Side-chain replacements in a minibinder designed against UspA

The target was protein UspA from Bacillales incertae sedis.

Target sequence: MLEKILLPYDGSSHAKKAVELVKKLCAGSESRCRVTVMYVLEPYTPPPEAAALDVDWAGVAERSGQAIVADAVQALRERGIAADPIVAVGRPAEEIVGEAKRGGYELIVIGRRGLGLFGEIVLGSVSHKVLHLAPCPVLIAQ

Starting minibinder sequence: DLEKMMEKLKEILKDLSKKEDNEEIDELMRSLFFLIEMFKVAKKTKDPKERAKLMRYIQLELEGMKEGLEKIIKQ

This is the structural model for those sequences.
Amino acid sequence: MLEKILLPYDGSSHAKKAVELVKKLCAGSESRCRVTVMYVLEPYTPPPEAAALDVDWAGVAERSGQAIVADAVQALRERGIAADPIVAVGRPAEEIVGEAKRGGYELIVIGRRGLGLFGEIVLGSVSHKVLHLAPCPVLIAQ
Amino acid sequence: DLEKMMEKLKEILKDLSKKEDNEEIDELMRSLFFLIEMFKVAKKTKDPKERAKLMRYIQLELEGMKEGLEKIIKQ
């Protein structure tokens, strides 16, 4: 029985498919699933025309990331699945693998990026690195 | 009204995201989440000159998003 799941999530359609896959995996056992929804924020550099504005750009980016993961957390909780958010700063694959090692996850569920020109499965660079480095099984949502 | 425009765009983008797998739609949604947080900063900014600069930045970005979205819909 899967108990602890890491779900990388960036608000994309592929990430939303990963949320739906988690819902299916936990169906009938929702109270026994614990999901961490993780968004990795790359360090933000404002465009030159905006750089003169007196704005905490890192703070704005971090709060927007919290709002993004909140949608997925809410969707899971509405199904009775325990879900908690993490917003991390860094390189996506490195942060995801690091969290998987620290948190003792039994499974990572991650979206893939698009199909190739002939319908073949093409993994994004993040998913590819996670598959190679993860300390636990990885399930790719399609 | 910027707030109403952002809410309308959010609804449209959510609906389109359900219908199709489109990276441009995904990027517009992330940009919109960012601009919503910028709007909260602008509303709390006490200096009227700085607030006006922030509101102008948000308005220009939203207009660009609206134009980009219109091109996607017309394709």
């Amino acid at each position: 029985m899967l108990e602890k799941i890491l779900l990388p999530y960036d608000g994309s359609s592929h990430a939303k498919k990963a949320v739906e896959l988690v819902k299916k995996l936990c169906a009938g056992s929702e109270s026994r699933c614990r999901v961490t929804v993780m968004y990795v924020l790359e360090p933000y550099t404002p465009p030159p025309e905006a750089a003169a504005l007196d704005v905490d750009w890192a703070g704005v980016a971090e709060r927007s990331g919290q709002a993004i993961v909140a949608d997925a957390v809410q969707a899971l909780r509405e199904r009775g699945i325990a879900a908690d958010p993490i917003v991390a700063v860094g390189r996506p694959a490195e942060e995801i693998v690091g969290e998987a090692k620290r948190g003792g996850y039994e499974l990572i569920v991650i979206g893939r990026r698009g199909l190739g020109l002939f319908g073949e499965i093409v993994l994004g660079s993040v998913s590819h690195k996670v598959l190679h480095l993860a300390p636990c099984p990885v399930l790719i949502a399609q | 009204d910027l707030e109403k425009m952002m809410e309308k765009l959010k609804e449209i983008l959510k609906d389109l995201s359900k219908k199709e797998d489109n990276e441009e739609i995904d990027e517009l949604m992330r940009s919109l989440f960012f601009l919503i947080e910028m709007f909260k900063v602008a509303k709390k900014t006490k200096d009227p000159k700085e607030r006006a600069k922030l509101m102008r930045y948000i308005q220009l970005e939203l207009e660009g998003m609206k134009e980009g979205l219109e091109k996607i819909i017309k394709q």

All structures and all changes in binding described here were computational predictions, and none was confirmed by experiment.

Mutant 1 combined p.Asp21Gly, p.Glu23Leu and p.Phe34Tyr, and its predicted binding was much weaker than that of the starting design. No reliable complex was obtained. Binder Asp21, in a loop, had hydrogen-bonded to target Ser13 and His14, which a glycine cannot do through a side chain. In helix 2, Glu23 had made no stable contact, whereas Phe34 had rested against target Tyr44, Trp57, Val60 and Ala61. A hydroxyl may suit that largely nonpolar patch poorly, although the replacements were not separated.

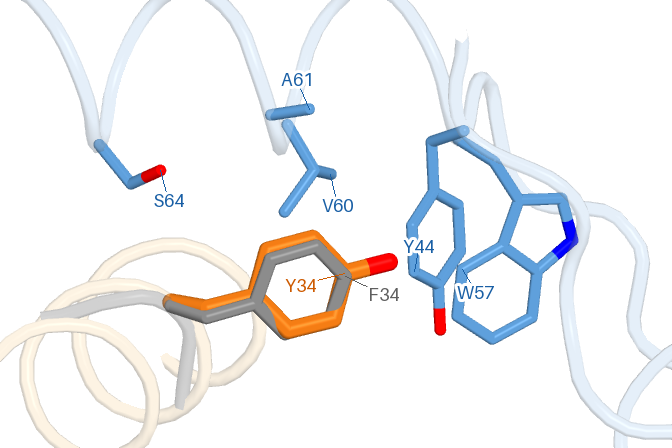
The p.Phe34Tyr replacement is superimposed on the earlier pose near target Tyr44, Trp57, Val60 and Ala61, with the old side chain gray, the new one orange and target residues blue. Only one of the repeated predictions is pictured each time, with dashes for its possible hydrogen bonds; some don't hold up in repeat predictions, and the text doesn't count them.

Mutant 2 carried p.Arg30Val, p.Phe34Lys and p.Met38Tyr, all in helix 2. Predicted binding was greatly reduced. Binder Val30 still touched target Ile68 but lacked the arginine's salt bridge and backbone hydrogen bond to target Asp10. Lys34 retained only Tyr44 from the phenylalanine's patch, while Tyr38 exchanged target Val55 for Tyr44 and Pro47, keeping Trp57 and Val60. The binder shifted and lost its Asp21 hydrogen bonds. New contacts, including a salt bridge from binder Asp26 to target Lys16, apparently did not compensate.

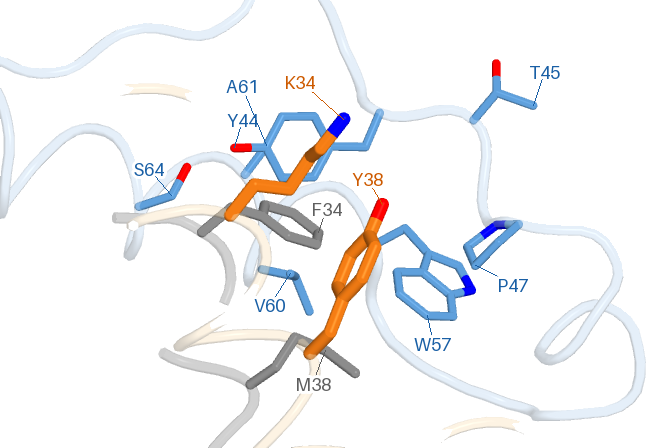
The p.Met38Tyr and p.Phe34Lys replacements are shown with target Tyr44, Pro47, Trp57 and Val60.

In mutant 3, p.Asp21Ala, p.Glu23Met and p.Glu37Lys made predicted binding far weaker. The binder could not be placed with confidence. Glu37, in helix 2, had lain against target Arg63 and Ser64 and formed a salt bridge with the arginine, so a lysine there probably introduced repulsion. Alanine also removed the hydrogen-bonding side chain at binder position 21, while the methionine replaced a residue without a regular partner.

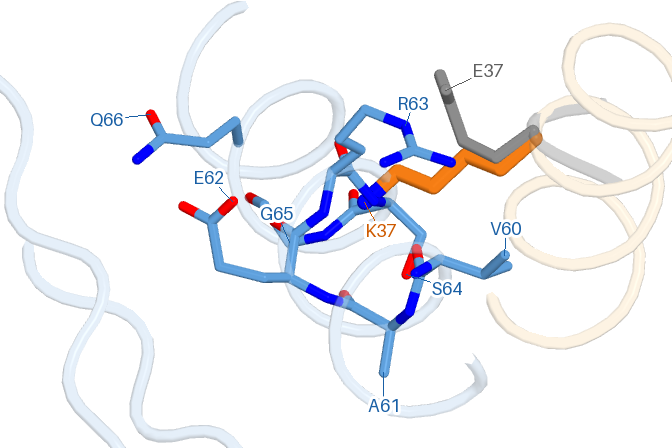
The p.Glu37Lys replacement is overlaid on the earlier pose beside target Arg63 and Ser64.

Mutant 4 contained only p.Val41Thr and left predicted binding essentially unchanged. Binder Val41, in helix 2, had just grazed target Val60 and Arg63, and the similarly sized threonine hydrogen-bonded to Arg63. In helix 3, binder Leu54 gained contact with target Val55 and Tyr57 lost contact with target Trp57. A hydrogen bond at this margin may have been worth little more than one to water, and the starting design was retained.

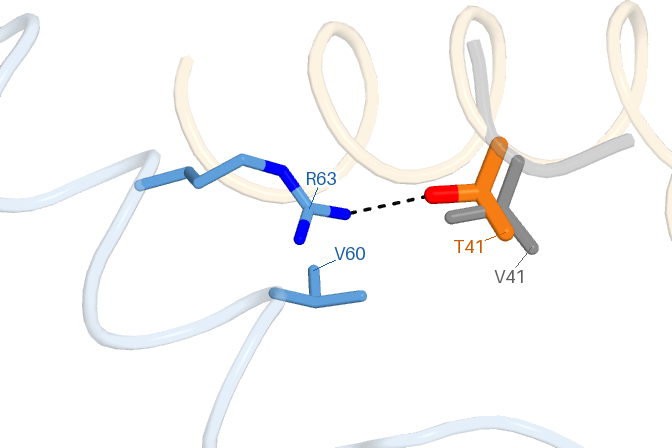
The p.Val41Thr replacement is shown with target Val60 and Arg63.

With p.Glu37Asp alone, mutant 5 showed sharply reduced predicted binding. It yielded no dependable pose. Aspartate preserved the charge but was shorter by a methylene group, and so may have been unable to pair with target Arg63 or cover Ser64 as glutamate had. Its lower helix propensity could also have contributed. Negative charge alone was evidently insufficient at this position.

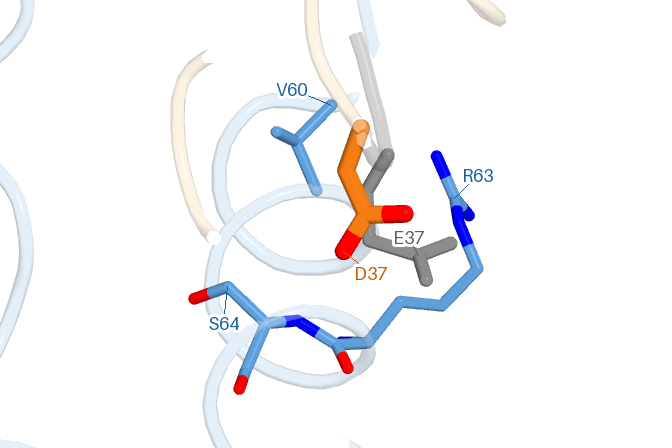
The p.Glu37Asp replacement is shown with target Val60, Arg63 and Ser64.

Mutant 6 introduced p.Ser17Gln in helix 1, and predicted binding improved. The serine had made only marginal contact with target Ser13 and Lys16. The longer glutamine hydrogen-bonded to Lys16 and to the backbone of target Gly11, suggesting that its amide, which can both donate and accept hydrogen bonds, bridged a gap that serine could not. This mutant became the best design so far.

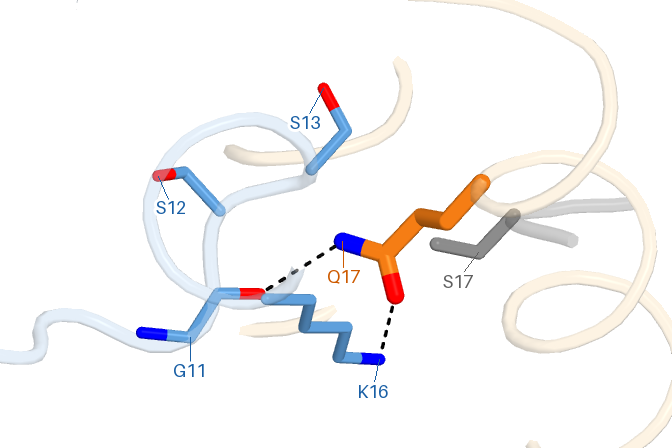
The p.Ser17Gln replacement is shown with target Gly11, Ser13 and Lys16.

For mutant 7, which added p.Phe33Ile in helix 2, predicted binding was about the same as for mutant 6. The binder's phenylalanine had covered target Ala67 and Ile68. Isoleucine contacted Ser64 and Ile68 instead, and neighboring binder Phe34 also reached Ser64. A branched hydrocarbon thus appeared able to stand in for the ring, but the replacement was not carried forward.

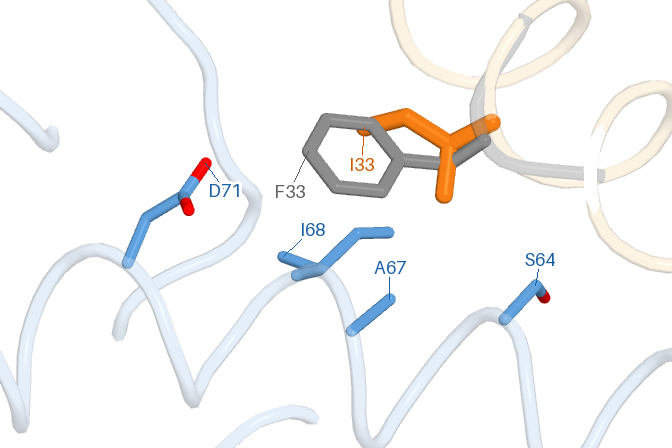
The p.Phe33Ile replacement is shown with target Ser64, Ala67 and Ile68.

Mutant 8 brought together p.Lys10Tyr, p.Met38Leu and p.Glu50Leu, giving stronger predicted binding. In helix 1, Tyr10 hydrogen-bonded to target Asp71, where lysine had lacked a stable partner. Leu38 kept the methionine's contacts with target Trp57 and Val60 but not Val55. In helix 3, Leu50 exchanged a hydrogen bond to the backbone of target Asp54 for packing against Leu53 and Asp54, and removing an acid beside an aspartate may have helped. Binder Leu54 moved from target Leu53 to Val55, binder Tyr57 lost target Leu53 and Trp57, and binder Glu61 approached the like-charged target Glu49. The gain could not be assigned to any single replacement, and all three were kept in the new best design so far.

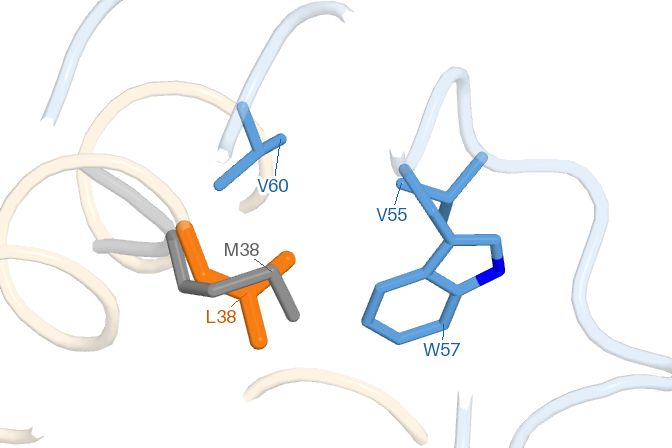
The p.Met38Leu replacement is shown with target Val55, Trp57 and Val60.

Predicted binding of mutant 9, bearing p.Gln17Arg, p.Glu20Trp and p.Leu38Glu, was far weaker than that of mutant 8. No credible binding arrangement emerged. Arginine replaced the glutamine bonded to target Gly11 and Lys16, potentially setting positive charges together, and glutamate put a charge where leucine had met target Trp57 and Val60. Either could have been costly, as could the bulky tryptophan at a loop position that had only brushed target Ser13.

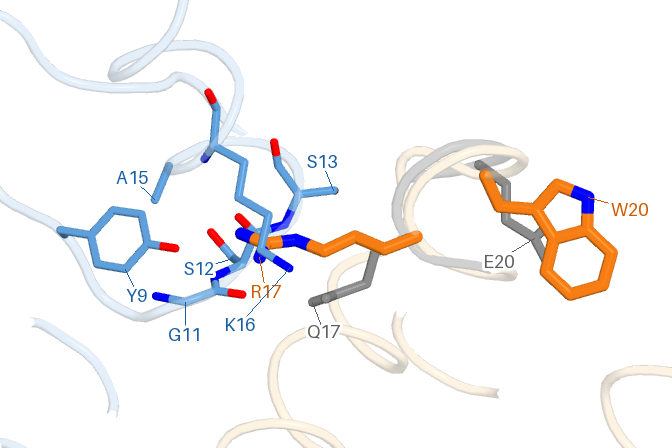
The p.Gln17Arg and p.Glu20Trp replacements are superimposed on the earlier pose near target Gly11, Ser13 and Lys16.

Mutant 10 combined p.Tyr10Lys, p.Phe33Ile and p.Gly68Ala with no appreciable change in predicted binding. Restoring binder Lys10 removed the hydrogen bond to target Asp71, and Ile33 again contacted target Ser64 and Ile68. Position 68, in the binder's third helix, had no lasting target contact with either residue. The tyrosine's bond therefore seemed dispensable, unless the helix-favoring alanine offset its loss. Mutant 8 remained the best design so far.

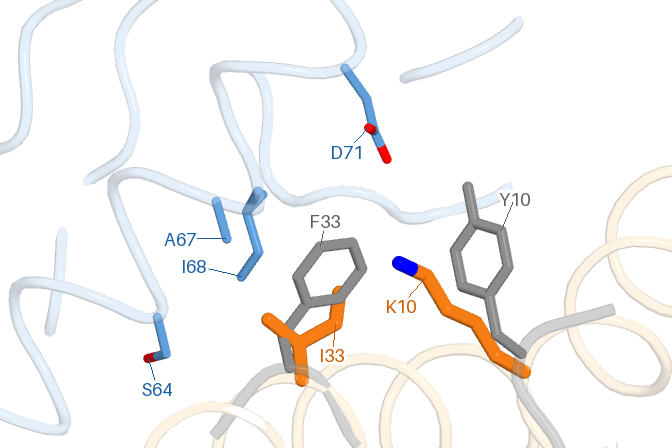
The p.Phe33Ile and p.Tyr10Lys replacements are shown with target Ser64, Ala67, Ile68 and Asp71.

The replacements p.Glu23Arg, p.Phe33Thr and p.Leu50Ile in mutant 11 reduced predicted binding. Binder Glu23 had by this stage formed a salt bridge with target Arg113, which the charge reversal abolished. The small, polar Thr33 touched only target Ser64, leaving Ala67 and Ile68, and Ile50 lost target Leu53 and scarcely reached Asp54. The bond from binder Tyr10 to target Asp71 also disappeared. These losses may have acted together.

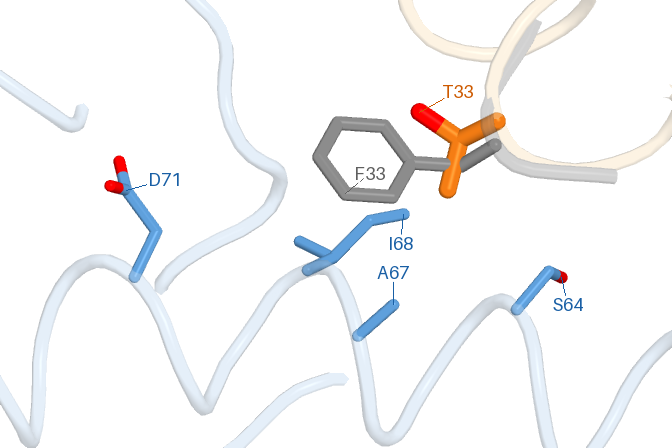
The p.Phe33Thr replacement is shown with target Ser64, Ala67 and Ile68.

Mutant 12, with p.Asp21Gln, p.Asn22His and p.Phe33Leu, had weaker predicted binding. Binder Gln21 stayed against target His14 but traded the hydrogen bond to Ser13 for one to target Lys17. The adjacent His22, like the asparagine, made only slight contact with Ser13. Leu33 kept target Ile68 but not Ala67, and binder Tyr10 again lost its bond. Because isoleucine had been tolerated at position 33, loss of the ring alone was not an obvious explanation, and the altered loop may have contributed.

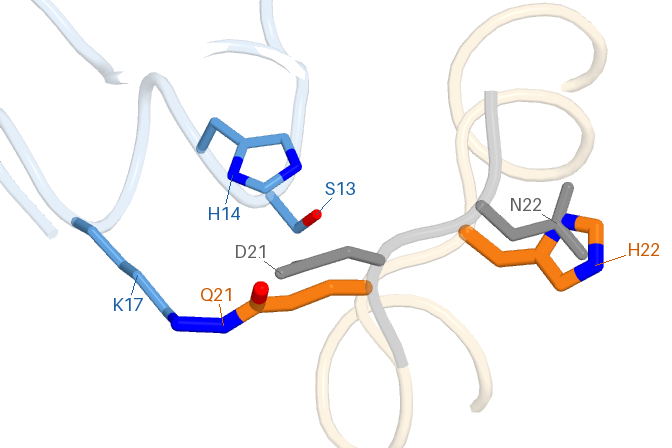
The p.Asp21Gln and p.Asn22His replacements are shown with target Ser13, His14 and Lys17.

In mutant 13, p.Phe34Tyr, p.Leu38Tyr and p.Lys53Val greatly reduced predicted binding. The position of the binder became uncertain. Both tyrosines added bulk and a hydroxyl where the earlier residues had fitted against target Trp57 and Val60, and valine shortened a helix 3 side chain that had leaned on target Leu53. As in mutant 1, Tyr34 accompanied a large decline, but it was never tested alone.

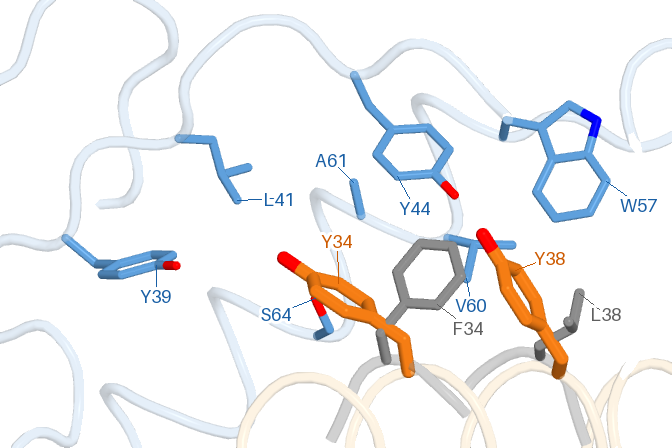
The p.Phe34Tyr and p.Leu38Tyr replacements are overlaid on the earlier pose near target Tyr44, Trp57, Val60 and Ala61.

Mutant 14 carried p.Gln17Ser, p.Glu37His and p.Leu38Trp, and predicted binding was again much weaker. No trustworthy complex was modelled. The serine reversed the favorable replacement of mutant 6, and a mostly neutral histidine was unlikely to reproduce the salt bridge to target Arg63. Tryptophan may also have been too large for the leucine's place against target Trp57 and Val60.

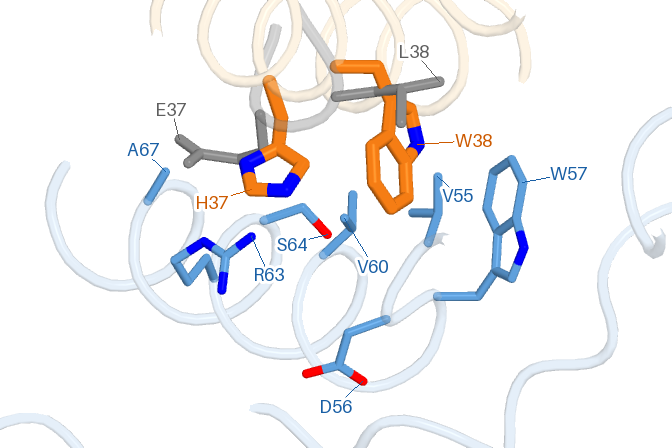
The p.Glu37His and p.Leu38Trp replacements are superimposed on the earlier pose near target Trp57, Val60, Arg63 and Ser64.

For mutant 15, comprising p.Glu20Arg, p.Leu38Phe and p.Tyr57Gln, the reduction in predicted binding was large. Binder Arg20 remained peripheral to target Ser13, and Phe38 contacted target Trp57 but no longer Val60. In helix 3, Tyr57 had lain on target Pro47 and Ala50, whereas glutamine found no stable contact. Binder Leu50 also lost target Asp54. Reduced nonpolar packing probably outweighed the return of binder Leu54 to target Leu53 and the separation of binder Glu61 from target Glu49.

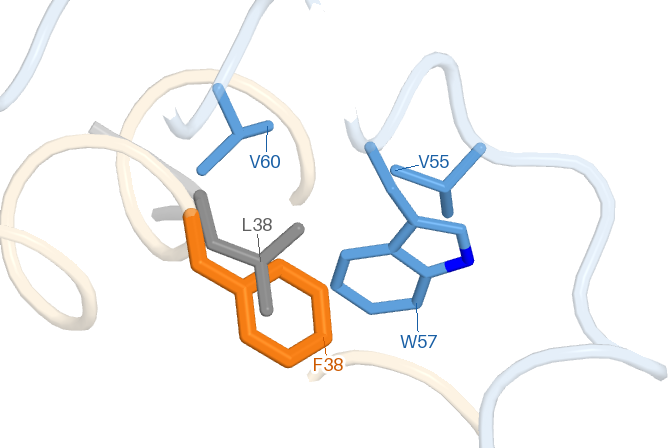
The p.Leu38Phe replacement is shown with target Val55, Trp57 and Val60.

Mutant 16 combined p.Gln17Asp, p.Asp21Asn and p.Asp26Phe, and its predicted binding was far weaker. Binder Asp17 formed a salt bridge with target Lys16 but lacked the bond to the Gly11 backbone, and Asn21 touched target Ser13 without hydrogen-bonding. In helix 2, Phe26 lay over target Asp10, Gly11 and Ser12, losing the aspartate's bond to the Ser13 backbone. Binder Arg30 gave up its bonds to target Asp10 for one to Tyr39, and binder Tyr10 lost target Asp71. Covering this polar region apparently could not substitute for hydrogen-bonding to it.

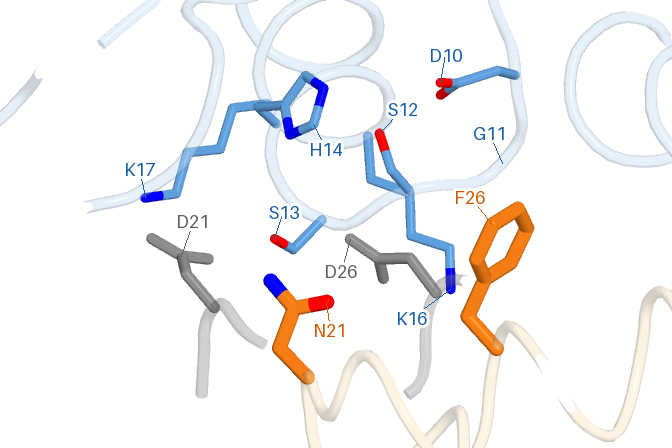
The p.Asp26Phe and p.Asp21Asn replacements are shown with target Asp10, Gly11, Ser12, Ser13 and His14.

The best design overall was mutant 8, which carried p.Lys10Tyr, p.Ser17Gln, p.Met38Leu and p.Glu50Leu. Its interface was modelled with confidence, and its predicted binding was much stronger than that of the starting design.

Final minibinder sequence: DLEKMMEKLYEILKDLQKKEDNEEIDELMRSLFFLIELFKVAKKTKDPKLRAKLMRYIQLELEGMKEGLEKIIKQ

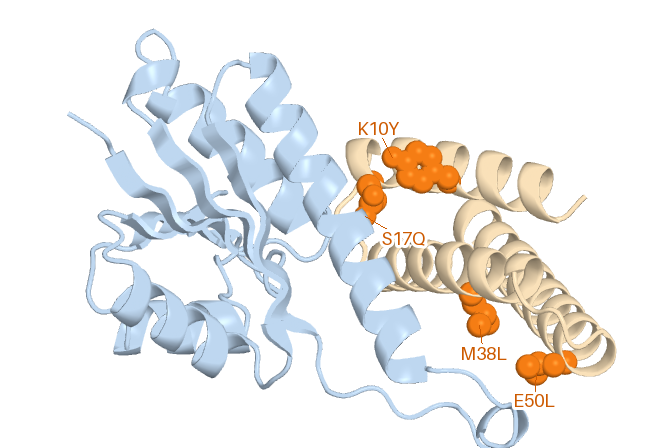
The final complex is shown with the target pale blue, the binder pale orange and side chains differing from the start as orange spheres.

Overall, the predictions favored polar side chains of suitable reach opposite target residues 10 to 16. Binder Gln17 bonded to Gly11 and Lys16, Asp21 and Asp26 to Ser13, and Arg30 to Asp10. They also favored glutamate at binder position 37, opposite target Arg63. Single replacements directly supported Gln17 and Glu37, while support for the others, and for binder Glu23 opposite target Arg113, came from combined changes.

On the nonpolar surface, the predictions favored binder Phe34 and Leu38 against target Trp57 and Val60, phenylalanine or isoleucine at position 33 against target Ile68, Leu50 against target Leu53, and Tyr57 against target Pro47 and Ala50. Hydrogen bonds from binder positions 10 and 41 brought no clear predicted benefit. The changes to avoid were shortening Glu37 and, with less certainty, removing or reversing its charge, disrupting the bonds around target Asp10 and Ser13, adding a hydroxyl or charge at binder position 34, and placing a charge or an aromatic ring at position 38.